# A helical minibinder against a SnoaL-like domain protein

The starting design was an 83-residue helical minibinder with no well-defined place on its target, a SnoaL-like domain-containing protein. These effects all await testing at the bench, as every structure and outcome described here was predicted by a model.

Target sequence: MGISNETVRRIFSHLESGSGDAFFRHVADDVDWTVQGTHPLAGRYRSKQDFHAHTFARLNRVLPGGTQLHVESVLTDGDWAVVELRSHATAMNGMRFDNRYCWVMRFANEVIVEVRAYLDSALVQELIDENEG

Starting binder sequence: MKSLKGLSREEQIEELAERAVDGVEEAAREEDEDFELSEDEREKLKEILKERMERVDLEKVEKRLKRNAKAWYEDLMSGEIKV

Co-folded model of the target and the binder:
């Protein structure tokens, strides 16, 4: 019995509502999270704390209204899910951070234990270059 | 419109925030030709934008002002920016 589409959508609804803390309760402390690309946020993070500090927390410092996330699609197969997301945010300098994401994830008992995240690297590079002074 | 050359960073922020507020009004008038911010609303918006510009690349703000002002107008209408 694998992860259901309904369960994945319920977990990700926390991101859509802006409840990051609630979402991250579904992420393993020792999650293996790879952010793909060569931009400043890219890397392989081997803990939830490390991932959050280098990604979500860093972004929040340059996105004063926060980031609105929206689920575009959810596909499931066994313990794996693919979630497509889009973001909507405005950076300190007024640029839109309307990114697109594809997260390939593995679950264990409704907990995310592995993620490979794909996104628009050029947009992340621009955001960081223009807003991290 | 002043040149930014020779101005201190604080003076550049003041000038760019003023231009950005003007740009927000211009963007709004594309949707409602009679749109006008009150003097109080202009001042509040200006102070918000000045704070946001404290640590950004101001040359890029100047270069992309029309695009950025449109984004700020959209945030004003959505309630993300409150004046």
């Amino acid at each position: 019995m694998g992860i259901s589409n309904e369960t994945v959508r319920r977990i990700f609804s926390h991101l859509e509502s802006g409840s990051g803390d609630a979402f991250f309760r579904h992420v393993a402390d020792d999650v293996d999270w790879t952010v793909q690309g060569t931009h400043p946020l890219a890397g392989r993070y081997r803990s939830k704390q490390d991932f959050h500090a280098h990604t979500f927390a860093r972004l929040n410092r340059v996105l004063p209204g926060g980031t609105q996330l929206h689920v575009e699609s959810v596909l499931t197969d066994g313990d794996w899910a693919v979630v497509e997301l889009r973001s909507h945010a405005t950076a300190m300098n007024g640029m839109r951070f309307d990114n697109r994401y594809c997260w390939v994830m593995r679950f264990a008992n409704e907990v995310i234990v592995e993620v490979r995240a794909y996104l628009d690297s050029a947009l992340v590079q621009e955001l960081i270059d223009e807003n991290e002074g | 419109m002043k040149s930014l050359k020779g101005l201190s960073r604080e003076e550049q922020i003041e000038e760019l925030a003023e231009r950005a507020v003007d740009g927000v009004e211009e963007a709004a008038r594309e949707e409602d030709e009679d749109f006008e911010l009150s003097e109080d609303e202009r001042e509040k918006l200006k102070e918000i934008l000045k704070e946001r510009m404290e640590r950004v690349d101001l040359e890029k703000v100047e270069k992309r002002l029309k695009r950025n002002a449109k984004a700020w107008y959209e945030d004003l209408m959505s309630g993300e920016i409150k004046v």

Each mutant carried one or more swaps in the binder and was compared with the incumbent, the best design up to that point.

## Helix 3 and its neighbors

The first mutant changed N to W at position 68 and E to M at position 74, both in helix 3, and E to L at position 80, in the following loop. With the binder unplaced, none of the old residues had an identifiable partner. The mutant ranked worse than the start. It traded three polar side chains for hydrophobic ones and remained unplaced, so no contacts explained the drop.

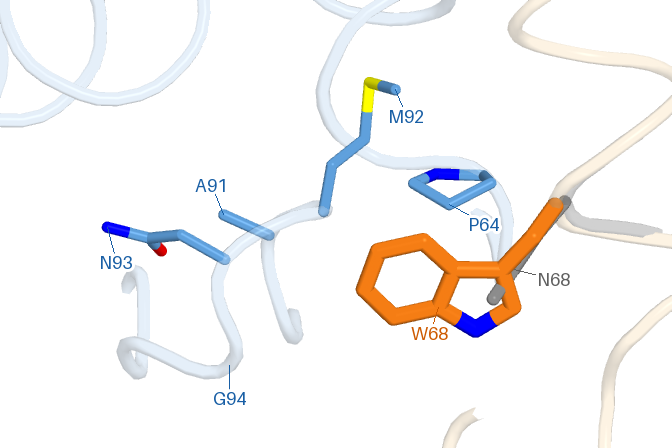
N to W at position 68 near target P64 and A91 to G94, with the old binder laid onto the new pose, the old side chain gray, the new one orange and target residues blue. The close-ups each come from a single predicted structure, whose polar contacts are dashed; some don't hold up in repeat predictions, and the text doesn't count them.

Next came V to I at position 61, a helix 3 residue with no known contacts. Computed binding went down. Isoleucine adds just one carbon and keeps valine's branch near the backbone, but without a reliable pose the cause was unclear.

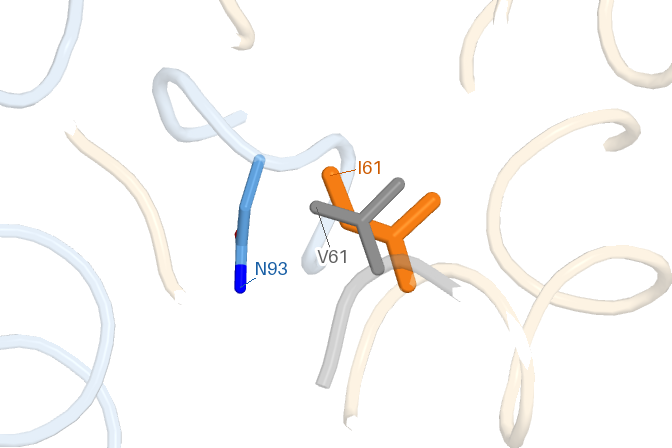
V to I at position 61, with target N93.

Two arginines, neither with an established partner, were then replaced: R to A at position 55, in the loop before helix 3, and R to T at position 64, within the helix. The pair was expected to reduce affinity. The binder still found no definite site. Losing two long, positively charged side chains might have mattered, though their effects could not be separated.

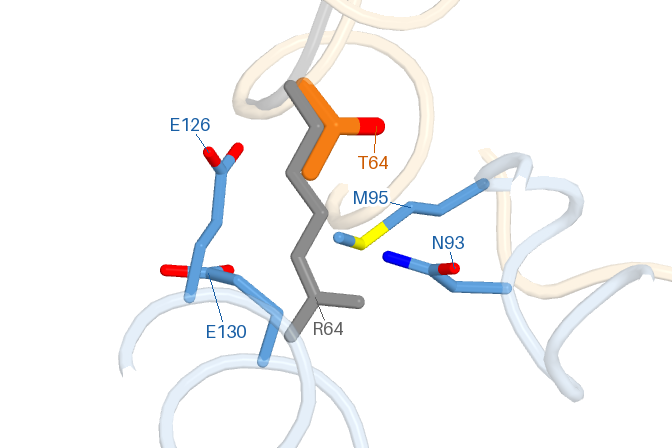
R to T at position 64 near target N93, M95, E126 and E130, with the old binder laid onto the new pose.

In the same loop, D to E at position 57 lengthened an acidic side chain whose surroundings on the target were unknown. This swap was predicted to destabilize the complex. The charge was unchanged and the placement stayed uncertain, leaving no structural explanation.

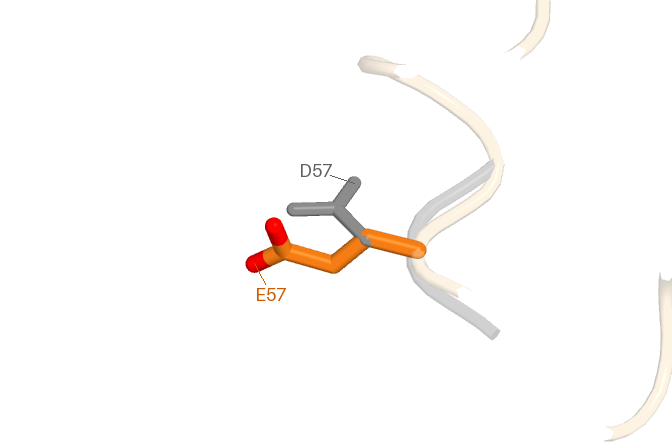
D to E at position 57, with the old binder laid onto the new pose and no target residue close enough to draw.

## Helix 2 and the amino terminus

Another mutant combined R to F at position 52, in helix 2, with N to R at position 68. Again, neither old residue had contacts that could be trusted. It ranked worse, and the start remained the incumbent. In effect a positive charge had moved between helices and an aromatic ring had been added, without settling the binder anywhere.

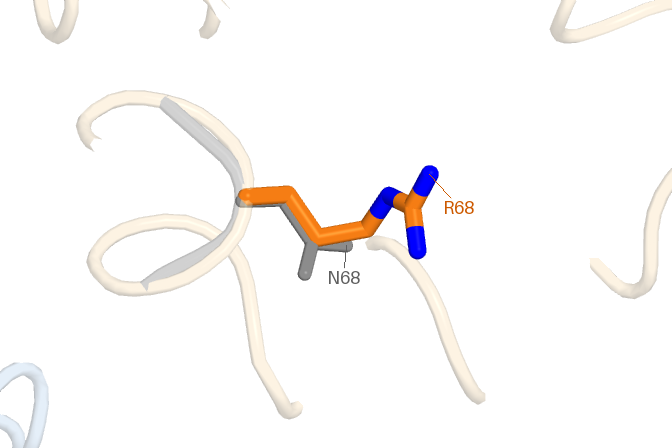
N to R at position 68, with the old binder laid onto the new pose and no target residue within drawing range.

Two methionines with no assigned contacts were changed next, by M to G at position 1 and M to F at position 53, in helix 2. Computed binding went up, and both swaps were carried forward. The binder now had a definite pose, although neither G1 nor F53 touched the target consistently. The stiffer phenylalanine may have helped organize the binder's helices, but the contacts did not show this, and neither swap was tested alone.

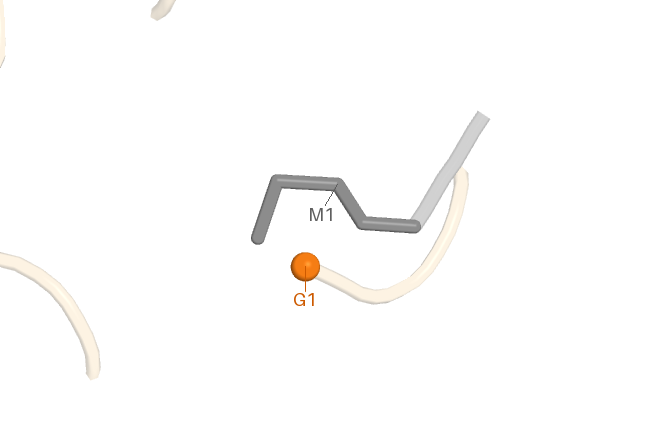
M to G at position 1, with no target residue near enough to appear.

## The target surface from T90 to R96

In this pose, binder N68 hydrogen-bonded to the backbone of target N93 and rested against target G94. The swap N to Y at position 68 was expected to enhance affinity, and it entered the incumbent. Tyrosine gave up that hydrogen bond but lay across target N93, G94 and M95. Because glycine has no side chain, it can leave room for a flat ring to approach the backbone, which may have helped.

The pose also shifted. Binder R52 came to rest on target P64 and M92, and binder R55 left P64 to form a backbone-to-backbone hydrogen bond with target G133. Binder D57 lost its packing and backbone hydrogen bond with target M92. The gain could therefore have come from the rearrangement as much as from the ring.

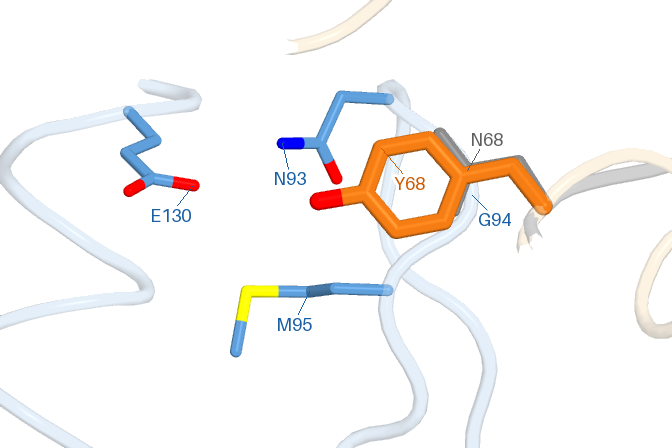
N to Y at position 68 beside target N93, G94, M95 and E130, with the old binder laid onto the new pose.

The following mutant paired K to Q at position 60 with A to M at position 71. Binder K60 had lain against target E130 and formed a salt bridge with it, while binder A71 had only grazed target T90, G94 and R96. Computed binding fell sharply, and the binder lost its defined position. Glutamine cannot supply lysine's charge, and methionine may have been too large for the space around alanine. Either could have been responsible.

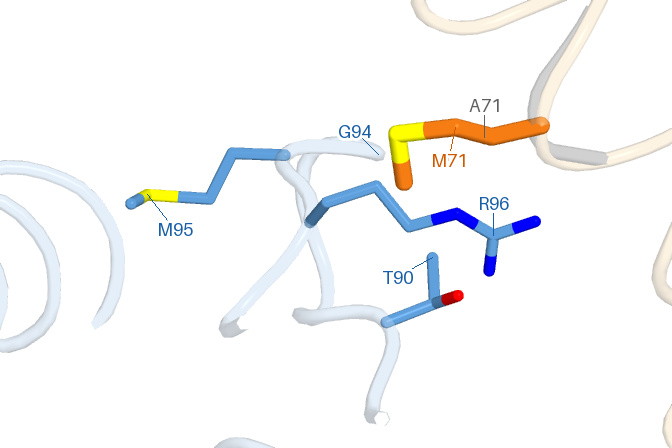
A to M at position 71 near target T90, G94, M95 and R96, with the mutant laid onto the incumbent's pose.

A to G at position 71 then removed just the methyl group that brushed target T90, G94 and R96. This mutant ranked far worse and could not be placed reliably. Such light contacts hardly explained so large a loss. Glycine makes a helix more flexible, so alanine probably served to keep helix 3 in shape while taking up little room.

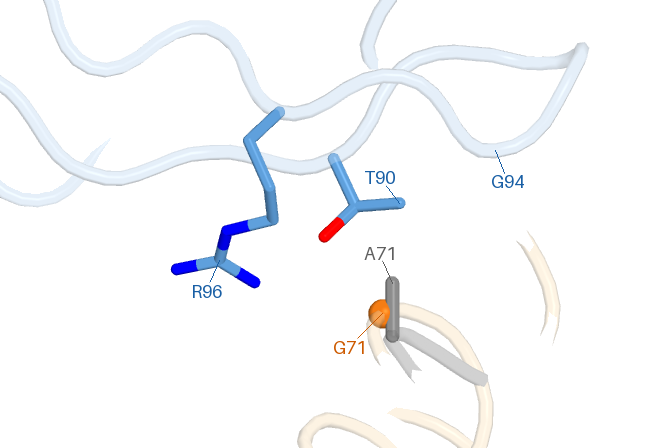
A to G at position 71, with target T90, G94 and R96.

Three swaps in helix 3 came together: K to A at position 60, Y to I at position 68 and D to E at position 75. Binder K60 had paired with target E130, and binder Y68 had covered target N93 to M95. Binder D75 had a hydrogen bond to target T90 and a salt bridge to target R96. The combination was predicted to destabilize the complex severely, and no clear pose survived. It removed a charge, replaced a flat ring with a branched group and lengthened an acid that had reached two partners, so no single cause could be assigned.

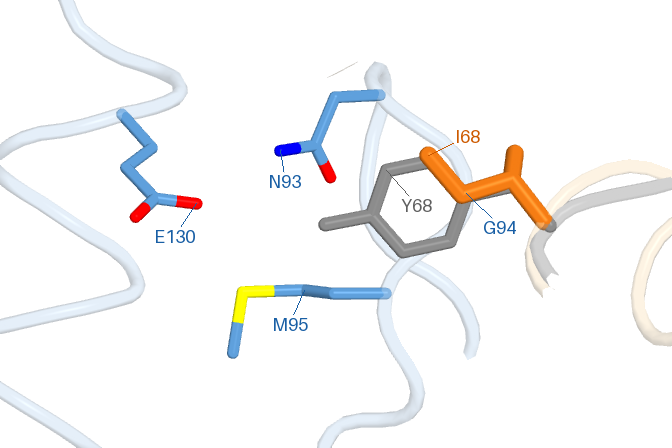
Y to I at position 68 near target N93, G94, M95 and E130, with the mutant laid onto the incumbent's pose.

R to G at position 52 and Y to E at position 68 altered residues lying on neighboring target patches, the first on P64 and M92 and the second on N93 to M95. A large reduction in affinity was expected, and the placement became uncertain. Glycine offered nothing in place of arginine's long carbon stem, while glutamate may have brought an unwelcome negative charge near target E130.

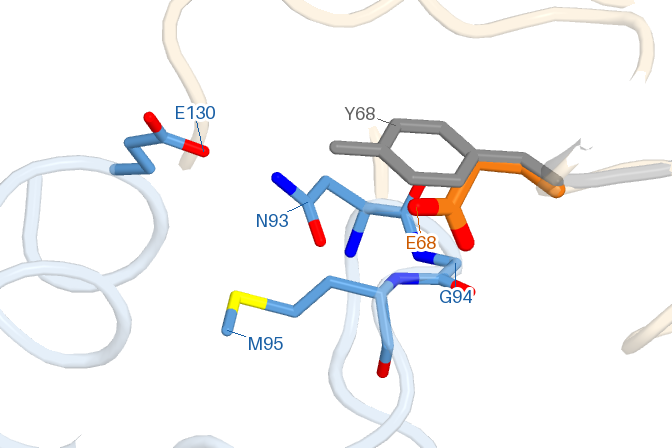
Y to E at position 68 near target N93, G94, M95 and E130, with the mutant overlaid on the incumbent's pose.

## Around target M92, N93 and E130

The next mutant carried D to N at position 57, V to L at position 61 and E to K at position 80. The old residues had made only glancing contact with target E130, N93 and G65, respectively. It ranked better and became the incumbent, with all three swaps. Binder N57 now lay against target E130, and their backbones shared a hydrogen bond. Binder L61 still only brushed target N93, and binder K80 grazed target H88. Removing a negative charge beside a glutamate plausibly allowed a closer approach. That would fit the earlier result with glutamate at position 57, although the asparagine was never tested alone.

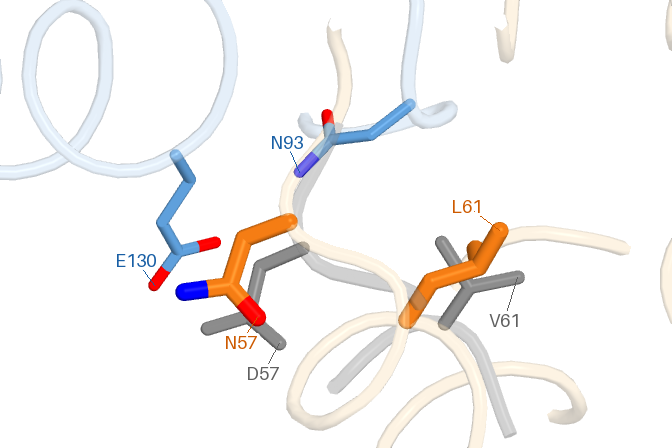
D to N at position 57 and V to L at position 61, with target N93 and E130.

By now binder F53 was in light contact with target M92 and N93. With F to A at position 53, computed binding dropped steeply and the pose was no longer dependable. The loss seemed too large for those contacts alone, suggesting that the ring also supported the binder's own structure.

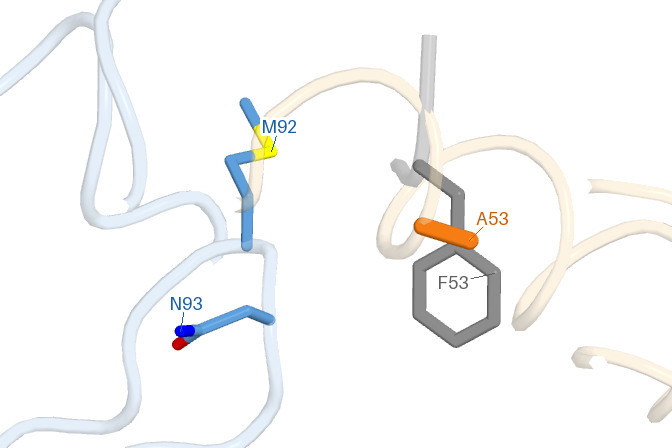
F to A at position 53 near target M92 and N93, with the mutant laid onto the incumbent's pose.

A further mutant joined R to M at position 52, V to I at position 56 and L to V at position 61. Binder R52 had rested on target P64 and M92, binder V56 had sat against target M92 and N93, and binder L61 had skimmed N93. It ranked far worse, with no settled placement. These modest changes in shape and charge may together have upset a close fit around target M92 and N93, but their shares were unknown.

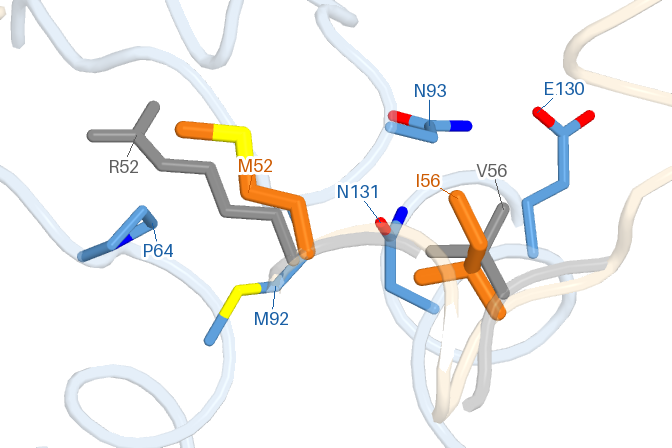
V to I at position 56 and R to M at position 52 near target P64, M92, N93, E130 and N131, with the mutant laid onto the incumbent's pose.

## Helix 3 over target G94

In the incumbent, binder Y68 covered target N93 to M95 and also hydrogen-bonded to target E130. Y to L at position 68 was predicted to destabilize the complex greatly. The binder lost its defined pose. Leucine has neither a flat face nor a hydrogen-bonding group, so hydrophobic bulk alone was apparently insufficient here.

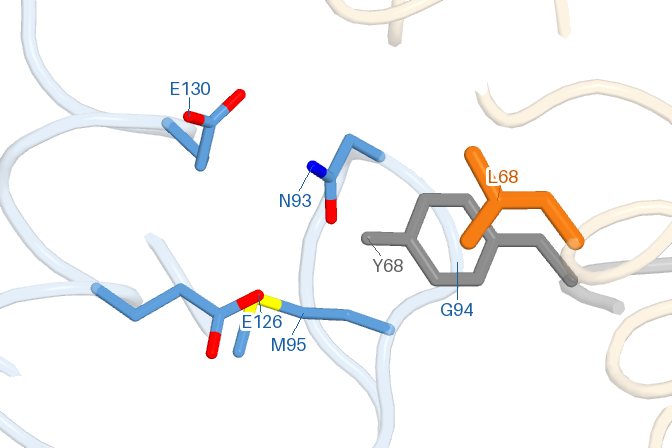
Y to L at position 68, with target N93, G94, M95, E126 and E130.

Y to N at position 68 then restored the starting residue, alongside W to L at position 72. The tyrosine had the contacts just described, and the tryptophan had leaned on target N93 and G94. The pair was expected to enhance affinity, and both swaps were kept. Binder N68 regained its hydrogen bond to the backbone of target N93 and lay against G94 and M95, while binder L72 touched G94. Elsewhere, binder F53 settled against target N93, and binder R67 gained a salt bridge to target E126.

Replacing two large rings may have let helix 3 seat more comfortably. Asparagine had earlier ranked below tyrosine, but the binder had since changed at several positions, including 72. The preferred residue at position 68 thus seemed to depend on its surroundings.

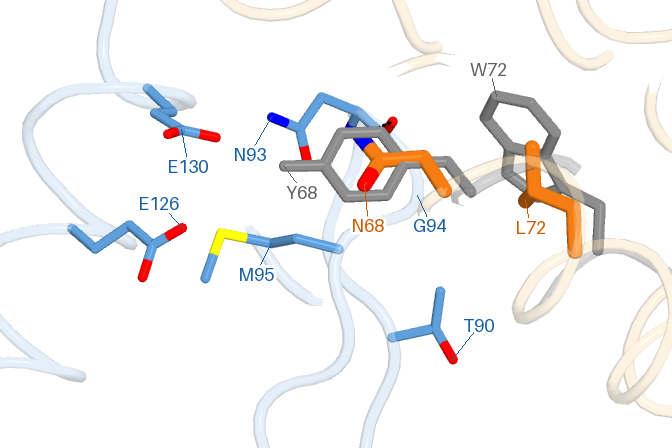
Y to N at position 68 and W to L at position 72, with target T90, N93, G94, M95, E126 and E130.

## The loop beside target G133

R to L at position 55 changed a residue whose backbone was hydrogen-bonded to that of target G133. Computed binding went down, and the incumbent stood. Leucine kept the same bond, so the contacts did not explain the decline. Arginine's charge may have suited the acidic end of the target better.

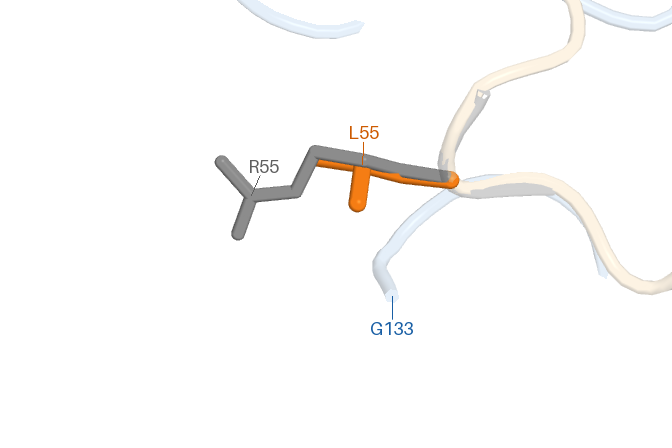
R to L at position 55, with target G133.

## What the target wants

The best design overall was the mutant that introduced L72 and restored N68. It ranked far better than the start and had a confidently predicted interface. It differed from the start by G1, F53, N57, L61, L72 and K80.

Final binder sequence: GKSLKGLSREEQIEELAERAVDGVEEAAREEDEDFELSEDEREKLKEILKERFERVNLEKLEKRLKRNAKALYEDLMSGKIKV

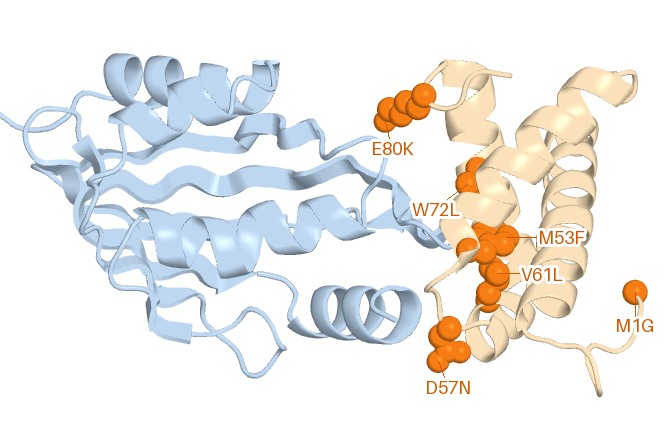
The whole final complex, with the target pale blue, the binder pale orange and side chains that differ from the start shown as orange spheres.

The predictions favored a close fit over the target stretch from M92 to M95. Binder R52 lay on target P64 and M92, and binder V56 on M92, N93 and N131, while binder F53 and L61 flanked N93. An aromatic ring at position 53 and a small, helix-friendly alanine at position 71, against target R96, had direct support from single swaps. Position 68 did best with a side chain able to hydrogen-bond, either tyrosine or, alongside leucine at position 72, asparagine.

Around this center, the predictions favored complementary charges. Binder R64 paired with target E126 and E130, binder R67 with E126, and binder K60 lay against E130. Binder E74 and D75 paired with target R96, and D75 also hydrogen-bonded to T90. The binder's loop held target G133 and E130 through backbone hydrogen bonds, with arginine preferred at position 55 and neutral asparagine the likely choice at position 57.

The clearest things to avoid, by these predictions, were alanine at position 53, glycine at position 71 and leucine at positions 55 or 68. Mutants that removed the positive charge at positions 52, 60 or 64 also ranked lower, though each carried other swaps that could have shared the blame.